# Antibody Fv against a bacterial redoxin domain-containing protein

The starting design is an antibody Fv, a paired heavy and light variable domain, posed against a redoxin domain-containing protein from Bacteria. Redoxin-family proteins are best known for thiol-disulfide chemistry. Every structure and every binding effect on this page is a calculation, not a laboratory measurement. Residues are numbered sequentially along each chain.

Target sequence: MTSSWKRSAATLAVFVITLAGCASQAQKGLEKPPSSKPASTRNAAPNFTLKDVDGKPVSLADYKGKVVLLNFWATWCGPCKIEIPWFIEFQKTYKDKGFTVIGVALDDEGWEAVKPYISDKQVNYPVVTGTTAVEQLYGGIDALPTTFIIDKEGRIANTHVGLVSRKEYESDINELLQ

Starting design: VH: QVQLQQSGADLVRPGASVKLSCTASGFLLAFFRLHWVKQRPEQGLEWIGRITAQSSGTKYAPKFQDKATLTADTSSNTAYLQLSSLTSEDTAVYYCGRLSSDDSWGQGTTLTVSS VL: DIVMTQSQKLMSTSVGDRVSITCKASQIVDIIVAWYQQKPGQSPKPLIYLASKRYTGVPDRFTGSGSGTDFTLTINNVQSDDLADYFCLQNYVLSYTFGAGTKLELK

The predicted pose of the binder on its target:
């Protein structure tokens, strides 16, 4: 019996422990490319209360406990129109998991422009018309689309200016729903 | 690197019209709202209005509703302020500006209305 | 329209002093007030937004405070370069309105 056989048995025991550690590390590694800020660096999302198309009040503070995708958009904004079908699907997929989209439309015409659009596209999430005050609270909204990903504690975890991929949004949402 | 370059000083007669320009560099005007502000000595700053360049949507202060017309040409990255039926009260410096988190102002255009 | 009142038209001070410039809104404007500096022959330059946040590049000796209707711009350790007019702006609602300005001059 060579000494290599006894070393093989000891190596088998070490491999068992190593495999358990590797599986744990591999699972953590798959969760590591976060696009979100660390929770300790997040600022509170400014509150607002605005009315939807039916005159029902929508307050951001009422969504604490949910992940919120807050999307500033307009009916004339081409890149916004690319994202809206994704947000409709996110609402279907994640709504019952503690998630919502909120659309803030910035059309100068208000509901005259926005109402036909959201009806035609069958938008399934809350939409409100924005005010200059809300735009300023969120930094002035320099470009459209601008989207804030808000954690369950009502803090801004990420900000997207311009068009980003569906995959980036899904990564943000899933990270914060954990 | 955000810059707003305004057209040069202008001298015009009462009753005429004038069109002042504001050309953006370092950003695409199409995605922004641009504001116009009037300044006379001793009168301070007065907000004229704003334009959403991509949609051509405009909002005006009531005082300027019948005086000013805001337009934009996104292909030349340029916004315009047209002033009509000029009087001595229109003699002022006119600014364009982005009044946002990356606030920037053009250098101003001096308009003189004199007979 | 919301009237923004700067009751101090002119203030004289010395280098190293602390100066407070006030602005009062005729209606509640939350924290949505900005402050601008303007030197002779120049366009207005932004200092403060959302009542208290400094624009990029603004020295920390400029501070803003207030909410509701009462707002203050404070200049600590005044420098000779701070000789200018100072304006508040409400950008809470359209039409935007400016204060009449406070001129800061050095003794």
């Amino acid at each position: 019996m060579t000494s290599s056989w006894k070393r093989s048995a000891a190596t088998l025991a070490v491999f068992v422990i190593t495999l358990a550690g590797c599986a744990s590390q591999a699972q953590k590694g798959l969760e590591k490319p976060p696009s979100s800020k660390p929770a300790s660096t997040r600022n509170a999302a400014p509150n607002f209360t605005l009315k939807d198309v039916d005159g029902k009040p929508v307050s951001l503070a009422d969504y604490k406990g949910k992940v919120v995708l807050l999307n500033f958009w307009a009916t004339w904004c081409g890149p916004c129109k690319i994202e809206i079908p994704w947000f409709i699907e996110f609402q279907k997929t994640y709504k019952d998991k503690g998630f919502t989209v909120i659309g803030v439309a910035l059309d100068d015409e208000g509901w005259e422009a926005v109402k036909p659009y959201i009806s035609d596209k069958q938008v399934n999430y809350p939409v409100v018309t924005g005010t200059t005050a809300v735009e300023q609270l969120y930094g002035g909204i320099d470009a459209l689309p601008t989207t804030f990903i808000i954690d369950k504690e009502g803090r801004i975890a990420n900000t997207h200016v311009g068009l980003v991929s569906r995959k980036e949004y899904e990564s943000d949402i899933n990270e914060l729903l954990q | 690197q955000v810059q707003l370059q305004q057209s040069g000083a202008d001298l015009v007669r009462p009753g005429a019209s004038v069109k002042l320009s504001c050309t953006a560099s370092g950003f695409l005007l199409a995605f922004f709202r641009l504001h116009w502000v009037k300044q006379r000595p001793e009168q301070g700053l007065e907000w004229i209005g704003r334009i959403t360049a991509q949609s051509s949507g405009t909002k005006y202060a009531p005082k300027f509703q019948d005086k000013a017309t805001l337009t934009a040409d996104t292909s030349s990255n340029t916004a315009y302020l047209q002033l009509s039926s000029l009087t001595s009260e229109d003699t002022a410096v006119y600014y364009c500006g982005r009044l946002s988190s990356d606030d920037s102002w053009g250098q101003g255009t001096t308009l003189t209305v004199s007979s | 329209d919301i009237v923004m009142t700067q009751s101090q038209k002119l203030m004289s001070t010395s280098v190293g002093d602390r100066v407070s410039i006030t602005c009062k809104a005729s209606q509640i404007v939350d924290i949505i007030v900005a402050w601008y500096q303007q030197k002779p022959g120049q366009s207005p330059k932004p200092l403060i937004y959302l009542a208290s946040k400094r624009y990029t590049g603004v020295p920390d000796r400029f501070t803003g405070s207030g909410s509701g209707t009462d707002f203050t711009l404070t200049i600590n350790n005044v420098q000779s370069d701070d000789l200018a007019d100072y304006f508040c702006l409400q950008n809470y609602v359209l039409s935007y309105t400016f204060g009449a300005g406070t001129k800061l001059e050095l003794k």

In the starting model, the heavy chain covers the loops of the target and the light chain covers a neighbouring helix. Heavy R33 (CDR-H1) forms salt bridges with target D108 and E135, and heavy R50 (CDR-H2) forms another with D108. Heavy T52, Q54 and S55, also in CDR-H2, lie against target W76. In CDR-H3, heavy R98 pairs with target D142, while S100 and S101 follow the glycine stretch at G139 and G140. Heavy D102 sits close to D142, a like-charge contact. On the light chain, I31, I32 and L50 form a greasy patch over target L137, and N91, Y92 and Y96 (CDR-L3) contact T132, A133 and Q136. Each variant below is made from the reference, meaning the best design so far.

1. The first variant is heavy F31Y, in CDR-H1. It is predicted to be harmless, about level with the reference, which stays as it is. Heavy F31 only grazes target D142, A143 and L144, and Y31 does the same. The likely reason is that the replacement keeps the aromatic ring and adds just one hydroxyl at a lightly used spot.

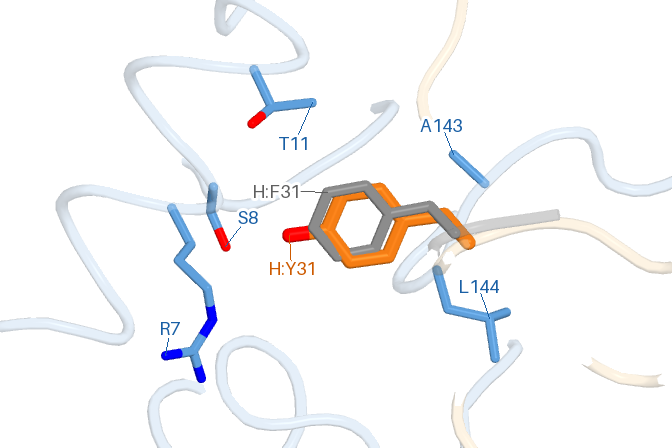
Heavy F31Y beside target A143 and L144, with the old side chain in gray, the new one in orange and the target's residues in blue. These views use one predicted model apiece and draw its polar contacts as dashes; the text follows the consensus of the predictions, so the two can differ.

2. Heavy F32G, next door in CDR-H1, is expected to be a stronger binder and becomes the reference. Heavy F32 packs against target D142; G32 has no side chain and makes only slight contact. In exchange, heavy F31 now packs on P79 and pairs backbone to backbone with L144, and heavy R98 packs on D142. A plausible reading is that a bulky aromatic gains little beside a charged aspartate, and that removing it lets its neighbours settle closer.

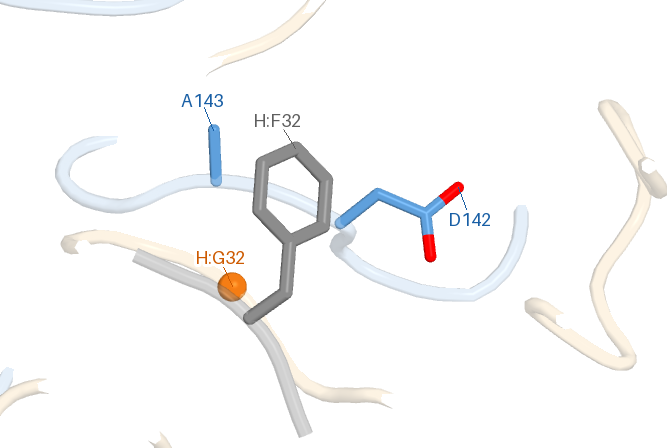
Heavy F32G near target D142 and A143.

3. Heavy G57H (CDR-H2) + light Y92S + light Y96T (both CDR-L3) ranks far lower in the predictions, so the reference stands. In the reference, heavy G57 is only marginally in touch with D108, whereas light Y92 packs on A133 and shares a backbone pairing with it, and light Y96 packs on T132 and hydrogen-bonds to Q136. The model does not place this variant reliably, so its new contacts cannot be read. Losing two aromatic rings at once may be the cause, but the three replacements are not separated.

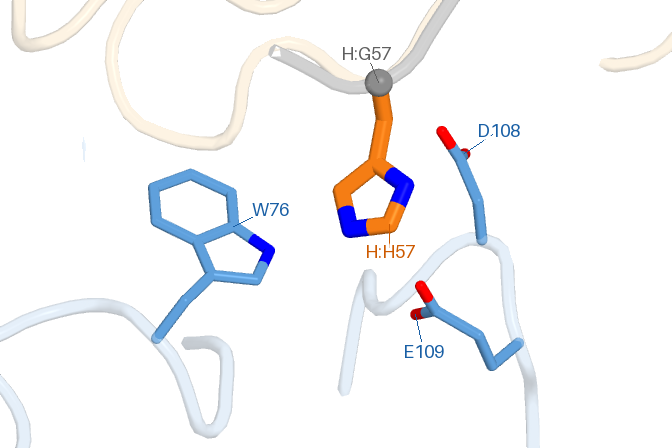
Heavy G57H, drawn on the reference's pose, with target W76, D108 and E109.

4. Heavy L99G + heavy S101T (both CDR-H3) + light Y49L (framework) is predicted to be harmless overall, and the reference is unchanged. Heavy L99 gives up its backbone hydrogen bond to target Q136. T101 loses the hydrogen bonds S101 makes with G139 but packs on both G139 and G140, and heavy T52 gains a hydrogen bond to D108. Light Y49 has no steady contact before or after. The gains and losses may simply offset each other.

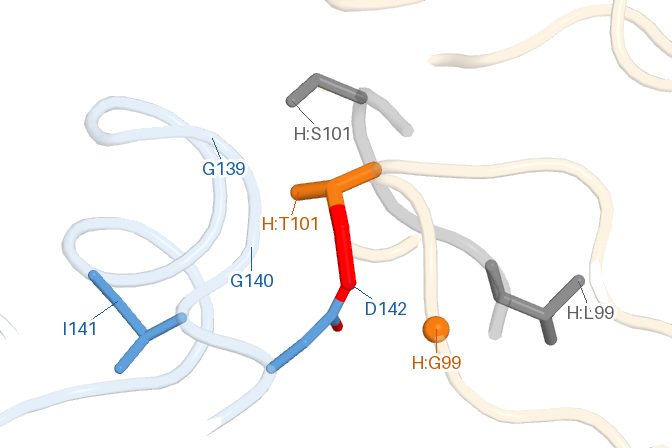
Heavy L99G and S101T along target G139, G140, I141 and D142.

5. Heavy F31Y + heavy L99Q + light Y96Q is inferior by the score, and the reference is kept. Light Q96 loses the contacts Y96 makes with target T132 and Q136. Heavy Y31 loses its packing on P79 and its pairing with L144, while Q99 keeps the backbone bond to Q136. The pose also moves, costing heavy R33 its salt bridge with D108. The missing ring at light 96 is a reasonable suspect, though the trio cannot prove it.

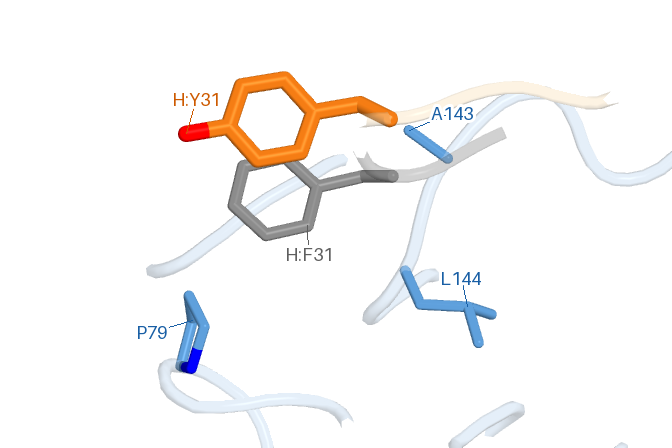
Heavy F31Y with target P79, A143 and L144.

6. Heavy S100T (CDR-H3) + light L50G (CDR-L2) + light V93G (CDR-L3) is predicted to be strongly harmful, leaving the reference in place. Heavy S100 normally hydrogen-bonds to target D142, light L50 packs on L137, and light V93 makes only passing contact with T132. No trustworthy placement comes out of the model, so there are no new contacts to compare. One possible factor is that glycine at light 50 removes a greasy side chain from a greasy patch.

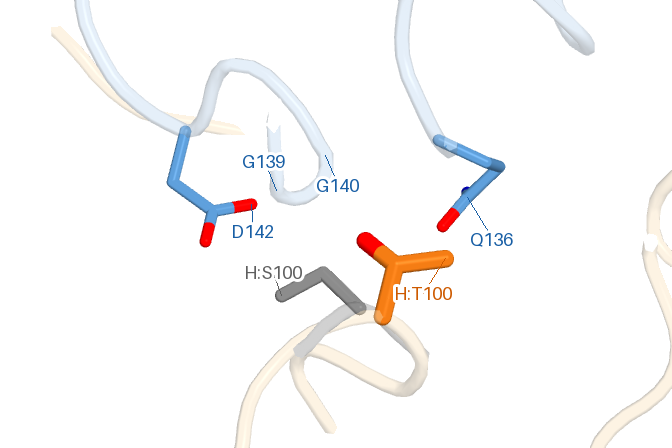
Heavy S100T, drawn on the reference's pose, with target Q136, G139, G140 and D142.

7. Heavy R33S (CDR-H1) + heavy Q54R (CDR-H2) + heavy L99S (CDR-H3) is expected to be a much weaker binder, and the reference holds. Heavy R33 bridges target D108 and E135 and bonds to the backbone of L106; Q54 lies on W76; L99 uses its backbone to reach Q136. The variant's pose is again too uncertain to interpret. Serine at 33 cannot replace a positive charge between two acids, which may explain much of the drop, but the other two replacements remain possible contributors.

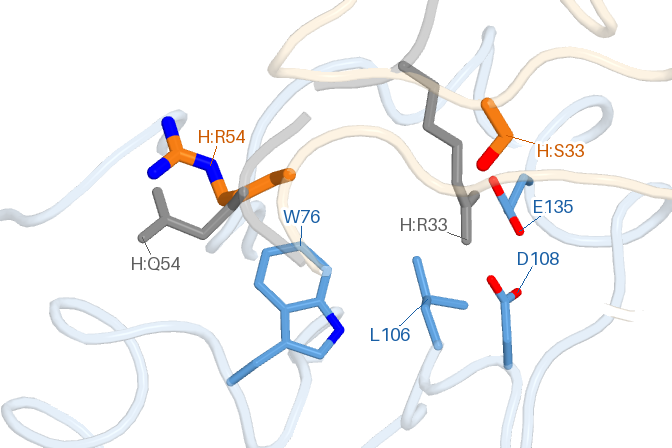
Heavy R33S and Q54R with target W76, L106, D108 and E135.

8. Light R54D + light T56I (both CDR-L2) + light Y92L (CDR-L3) ranks far lower in the computed order, and the reference carries on. Light R54 and T56 have no firm contact with the target in either design. Light L92 still packs on A133 but loses the backbone pairing that Y92 has there, and the whole pose shifts. Heavy D102 even moves away from its like charge, D142, without rescuing the variant. The lost pairing probably matters, though it may not account for so large a fall.

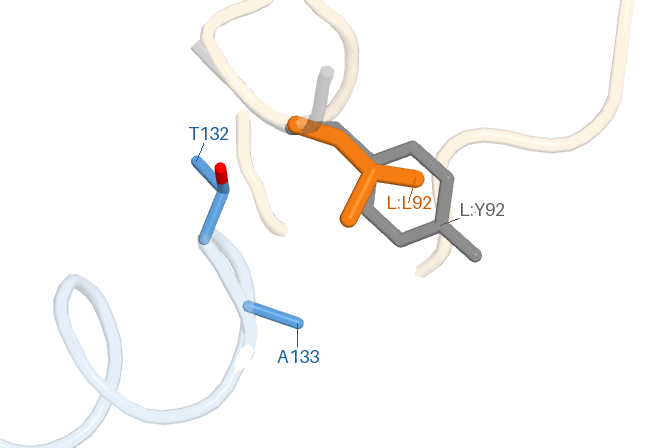
Light Y92L against target T132 and A133.

9. Heavy T52I, a single replacement in CDR-H2, is predicted to be helpful and becomes the reference. Both T52 and I52 pack on target W76. Isoleucine offers a larger, fully greasy surface to the tryptophan, which is the likeliest reason for the gain. Around it, heavy R33 swaps its contacts with L106 and D108 for a bond to the backbone of I141, keeping its bridge to E135, and heavy S101 turns from the backbone of G139 to Q136.

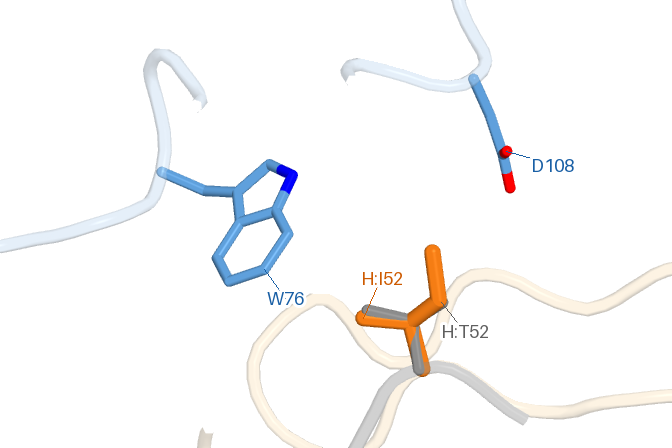
Heavy T52I over target W76, with D108 nearby.

10. Heavy F31T + heavy R50Y + light I32V (CDR-L1) is far inferior by the score, so nothing is carried forward. Heavy T31 keeps A143 but loses P79 and the backbone pairing with L144. Heavy Y50 still hydrogen-bonds to D108, without the salt bridge of R50. Light V32 touches only Q136, where I32 also reaches A133 and L137. All three positions lose something; the missing positive charge opposite D108 may weigh heavily, but this variant cannot rank them.

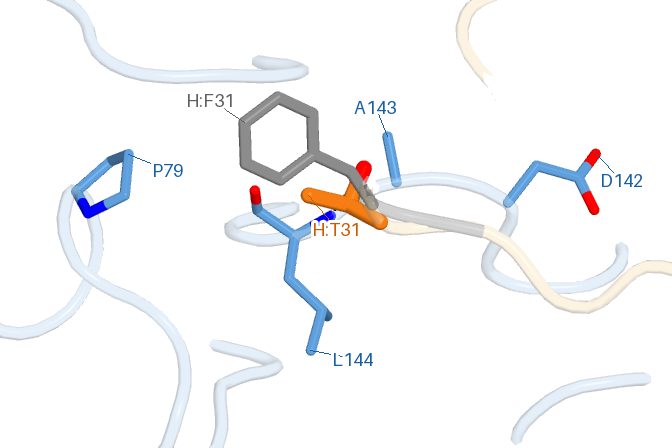
Heavy F31T near target P79, D142, A143 and L144.

11. Heavy F31K + heavy S101N + light I32L is also predicted to be strongly harmful, and the reference remains. Heavy K31 keeps A143 and the pairing with L144 but drops P79. N101 retains only part of the S101 bonding to Q136, while light L32 preserves every contact of I32. Heavy R33 also lets go of the I141 backbone. These losses are modest, and the contacts do not fully explain the size of the drop.

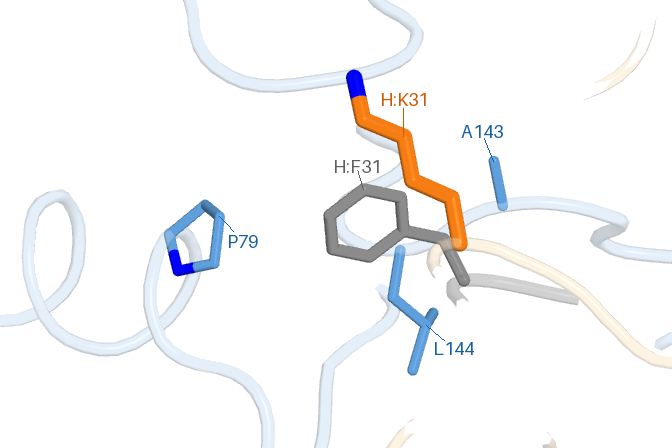
Heavy F31K with target P79, A143 and L144.

12. Heavy F31Y returns, now alone on the improved reference. It again ranks about level, with no predicted benefit, and is not adopted. Y31 packs on target P79 and L144, giving up A143 and the backbone pairing with L144. An aromatic ring of either kind seems to satisfy this position.

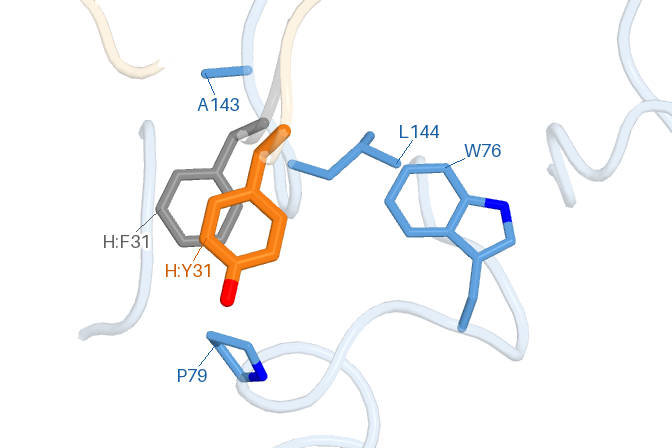
Heavy F31Y with target W76, P79, A143 and L144.

13. Heavy Q54K + heavy G57S (both CDR-H2) + light N91L (CDR-L3) is superior by the score, and all three enter the reference. Heavy K54 packs on target W76 as Q54 does, and light L91 stays on Q136 like N91. The clearest local change is heavy S57, which hydrogen-bonds to D108 and packs on it where glycine scarcely reaches. With a shift in pose, heavy S101 pairs again with G139 and L99 with Q136, while R33 loses the I141 backbone. The new polar contact at 57 is a likely contributor, not an isolated cause.

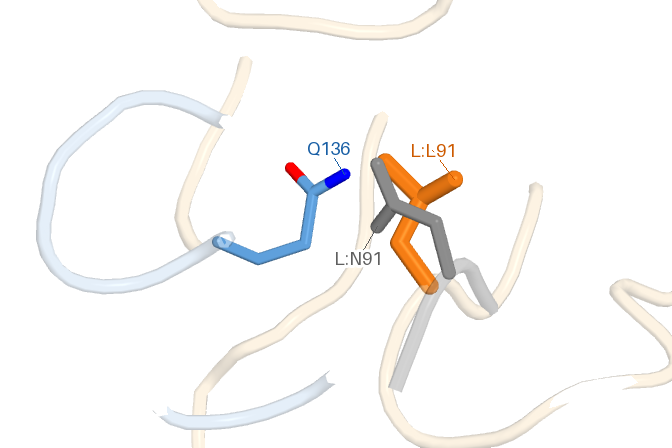
Light N91L against target Q136.

14. Heavy R33E + heavy R98K + light I31R is expected to be a far weaker binder, and the reference stays. The modelled pose is a different one: heavy E33 lands on target V161, K98 has no steady contact in place of the R98 bridge to D142, and light R31 leaves L137 for W76 and E109. Reversing the charge at heavy 33 would set acid against E135 in the original pose, a plausible reason for its loss.

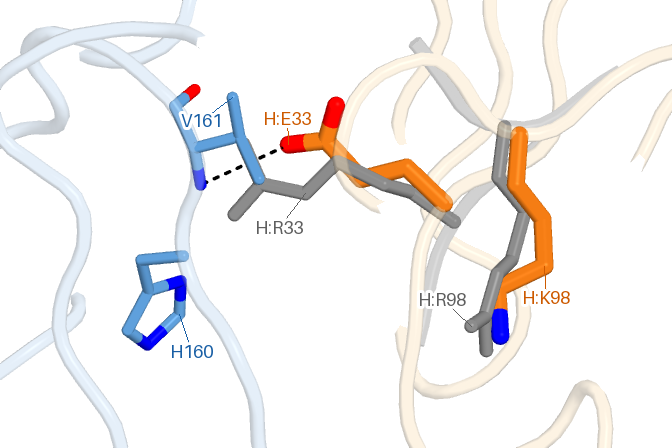
Heavy R33E and R98K with target H160 and V161.

15. Heavy S55F, alone in CDR-H2, is predicted to be strongly harmful and is dropped. Both S55 and F55 pack on target W76, so the aromatic contact is there on paper. Yet the pose shifts and heavy S57 loses its packing on D108, although R33 gains a backbone pairing with D142. Phenylalanine is probably too large for this tight spot.

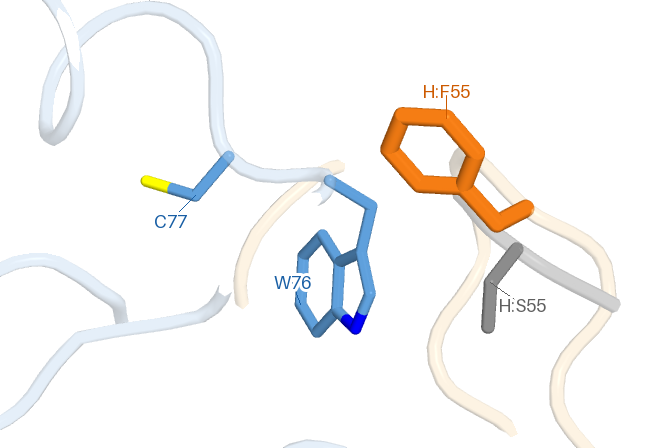
Heavy S55F with target W76 and C77.

16. Heavy F27Y, at the start of CDR-H1, is predicted to be harmless, and the reference does not change. Neither F27 nor Y27 has a steady contact with the target, and the pose moves a little. A small change away from the interface would be expected to matter little.

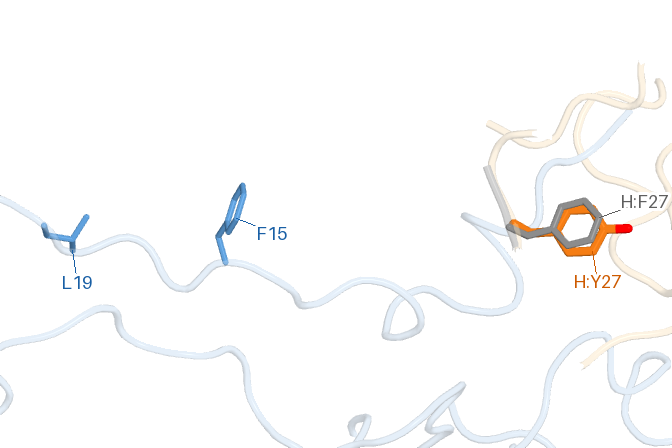
Heavy F27Y with target F15 and L19.

17. Heavy S100N + heavy D102L + heavy D103W, all in CDR-H3, ranks far lower by prediction, and the reference is retained. N100 keeps the contacts of S100 with G140 and D142 and even adds packing on D142. L102 removes the like charge near D142, and position 103 has no steady contact either way. Nothing in the contacts explains the fall; the loop itself may tolerate these larger, greasier side chains poorly.

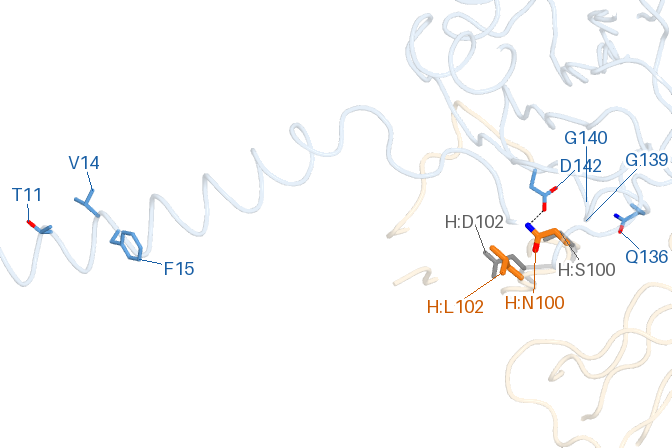
Heavy S100N and D102L with target Q136, G139, G140 and D142.

The best design overall is therefore the reference from variant 13, carrying heavy F32G + T52I + Q54K + G57S and light N91L. It is predicted to be a far stronger binder than the starting design.

Final design: VH: QVQLQQSGADLVRPGASVKLSCTASGFLLAFGRLHWVKQRPEQGLEWIGRIIAKSSSTKYAPKFQDKATLTADTSSNTAYLQLSSLTSEDTAVYYCGRLSSDDSWGQGTTLTVSS VL: DIVMTQSQKLMSTSVGDRVSITCKASQIVDIIVAWYQQKPGQSPKPLIYLASKRYTGVPDRFTGSGSGTDFTLTINNVQSDDLADYFCLQLYVLSYTFGAGTKLELK

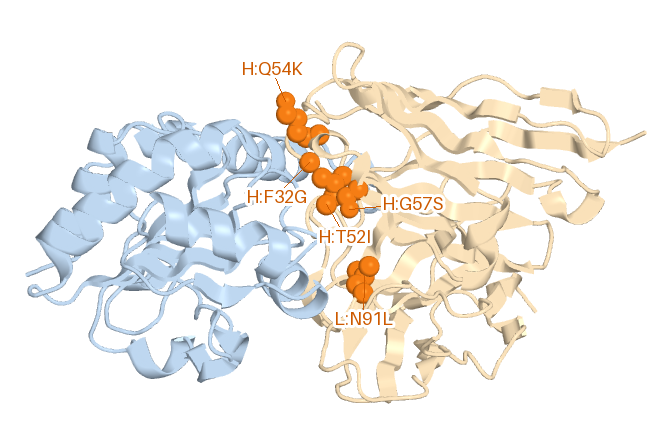
The whole final complex, target in pale blue and binder in pale orange, with the side chains that differ from the start as orange spheres.

What this target wants, as far as the predictions go, is positive charge facing its acids, greasy side chains on W76 and the helix, and small residues where space is short. Heavy R33, R50 and R98 face E135, D108 and D142. Every variant that replaces one of them ranks far lower, always in company, so keeping all three arginines is the favored course, not a proven need. On W76, the predictions favor isoleucine at heavy 52 and small serine at 55, where phenylalanine alone is harmful. Lysine at 54 and serine at 57 arrive in a favorable group, with 57 making the clearer new contact, to D108.

At heavy 31, an aromatic ring is the safe choice: tyrosine alone is harmless twice, while threonine and lysine appear only in poor combinations. Glycine at 32 is favored over phenylalanine. Heavy S100 and S101 suit the glycine stretch, though threonine at 101 is tolerated in one combination. On the light chain, the predictions favor keeping Y92 and Y96 beside the helix, with greasy residues at 31, 32 and 50; leucine at 91 is acceptable within its group. The things to avoid are acid at heavy 33, bulk at heavy 55 and, more tentatively, loss of the light-chain tyrosines. Removing the like charge at heavy 102 looks sensible on paper, but the one variant that tries it fares badly along with two other replacements, so that question stays open.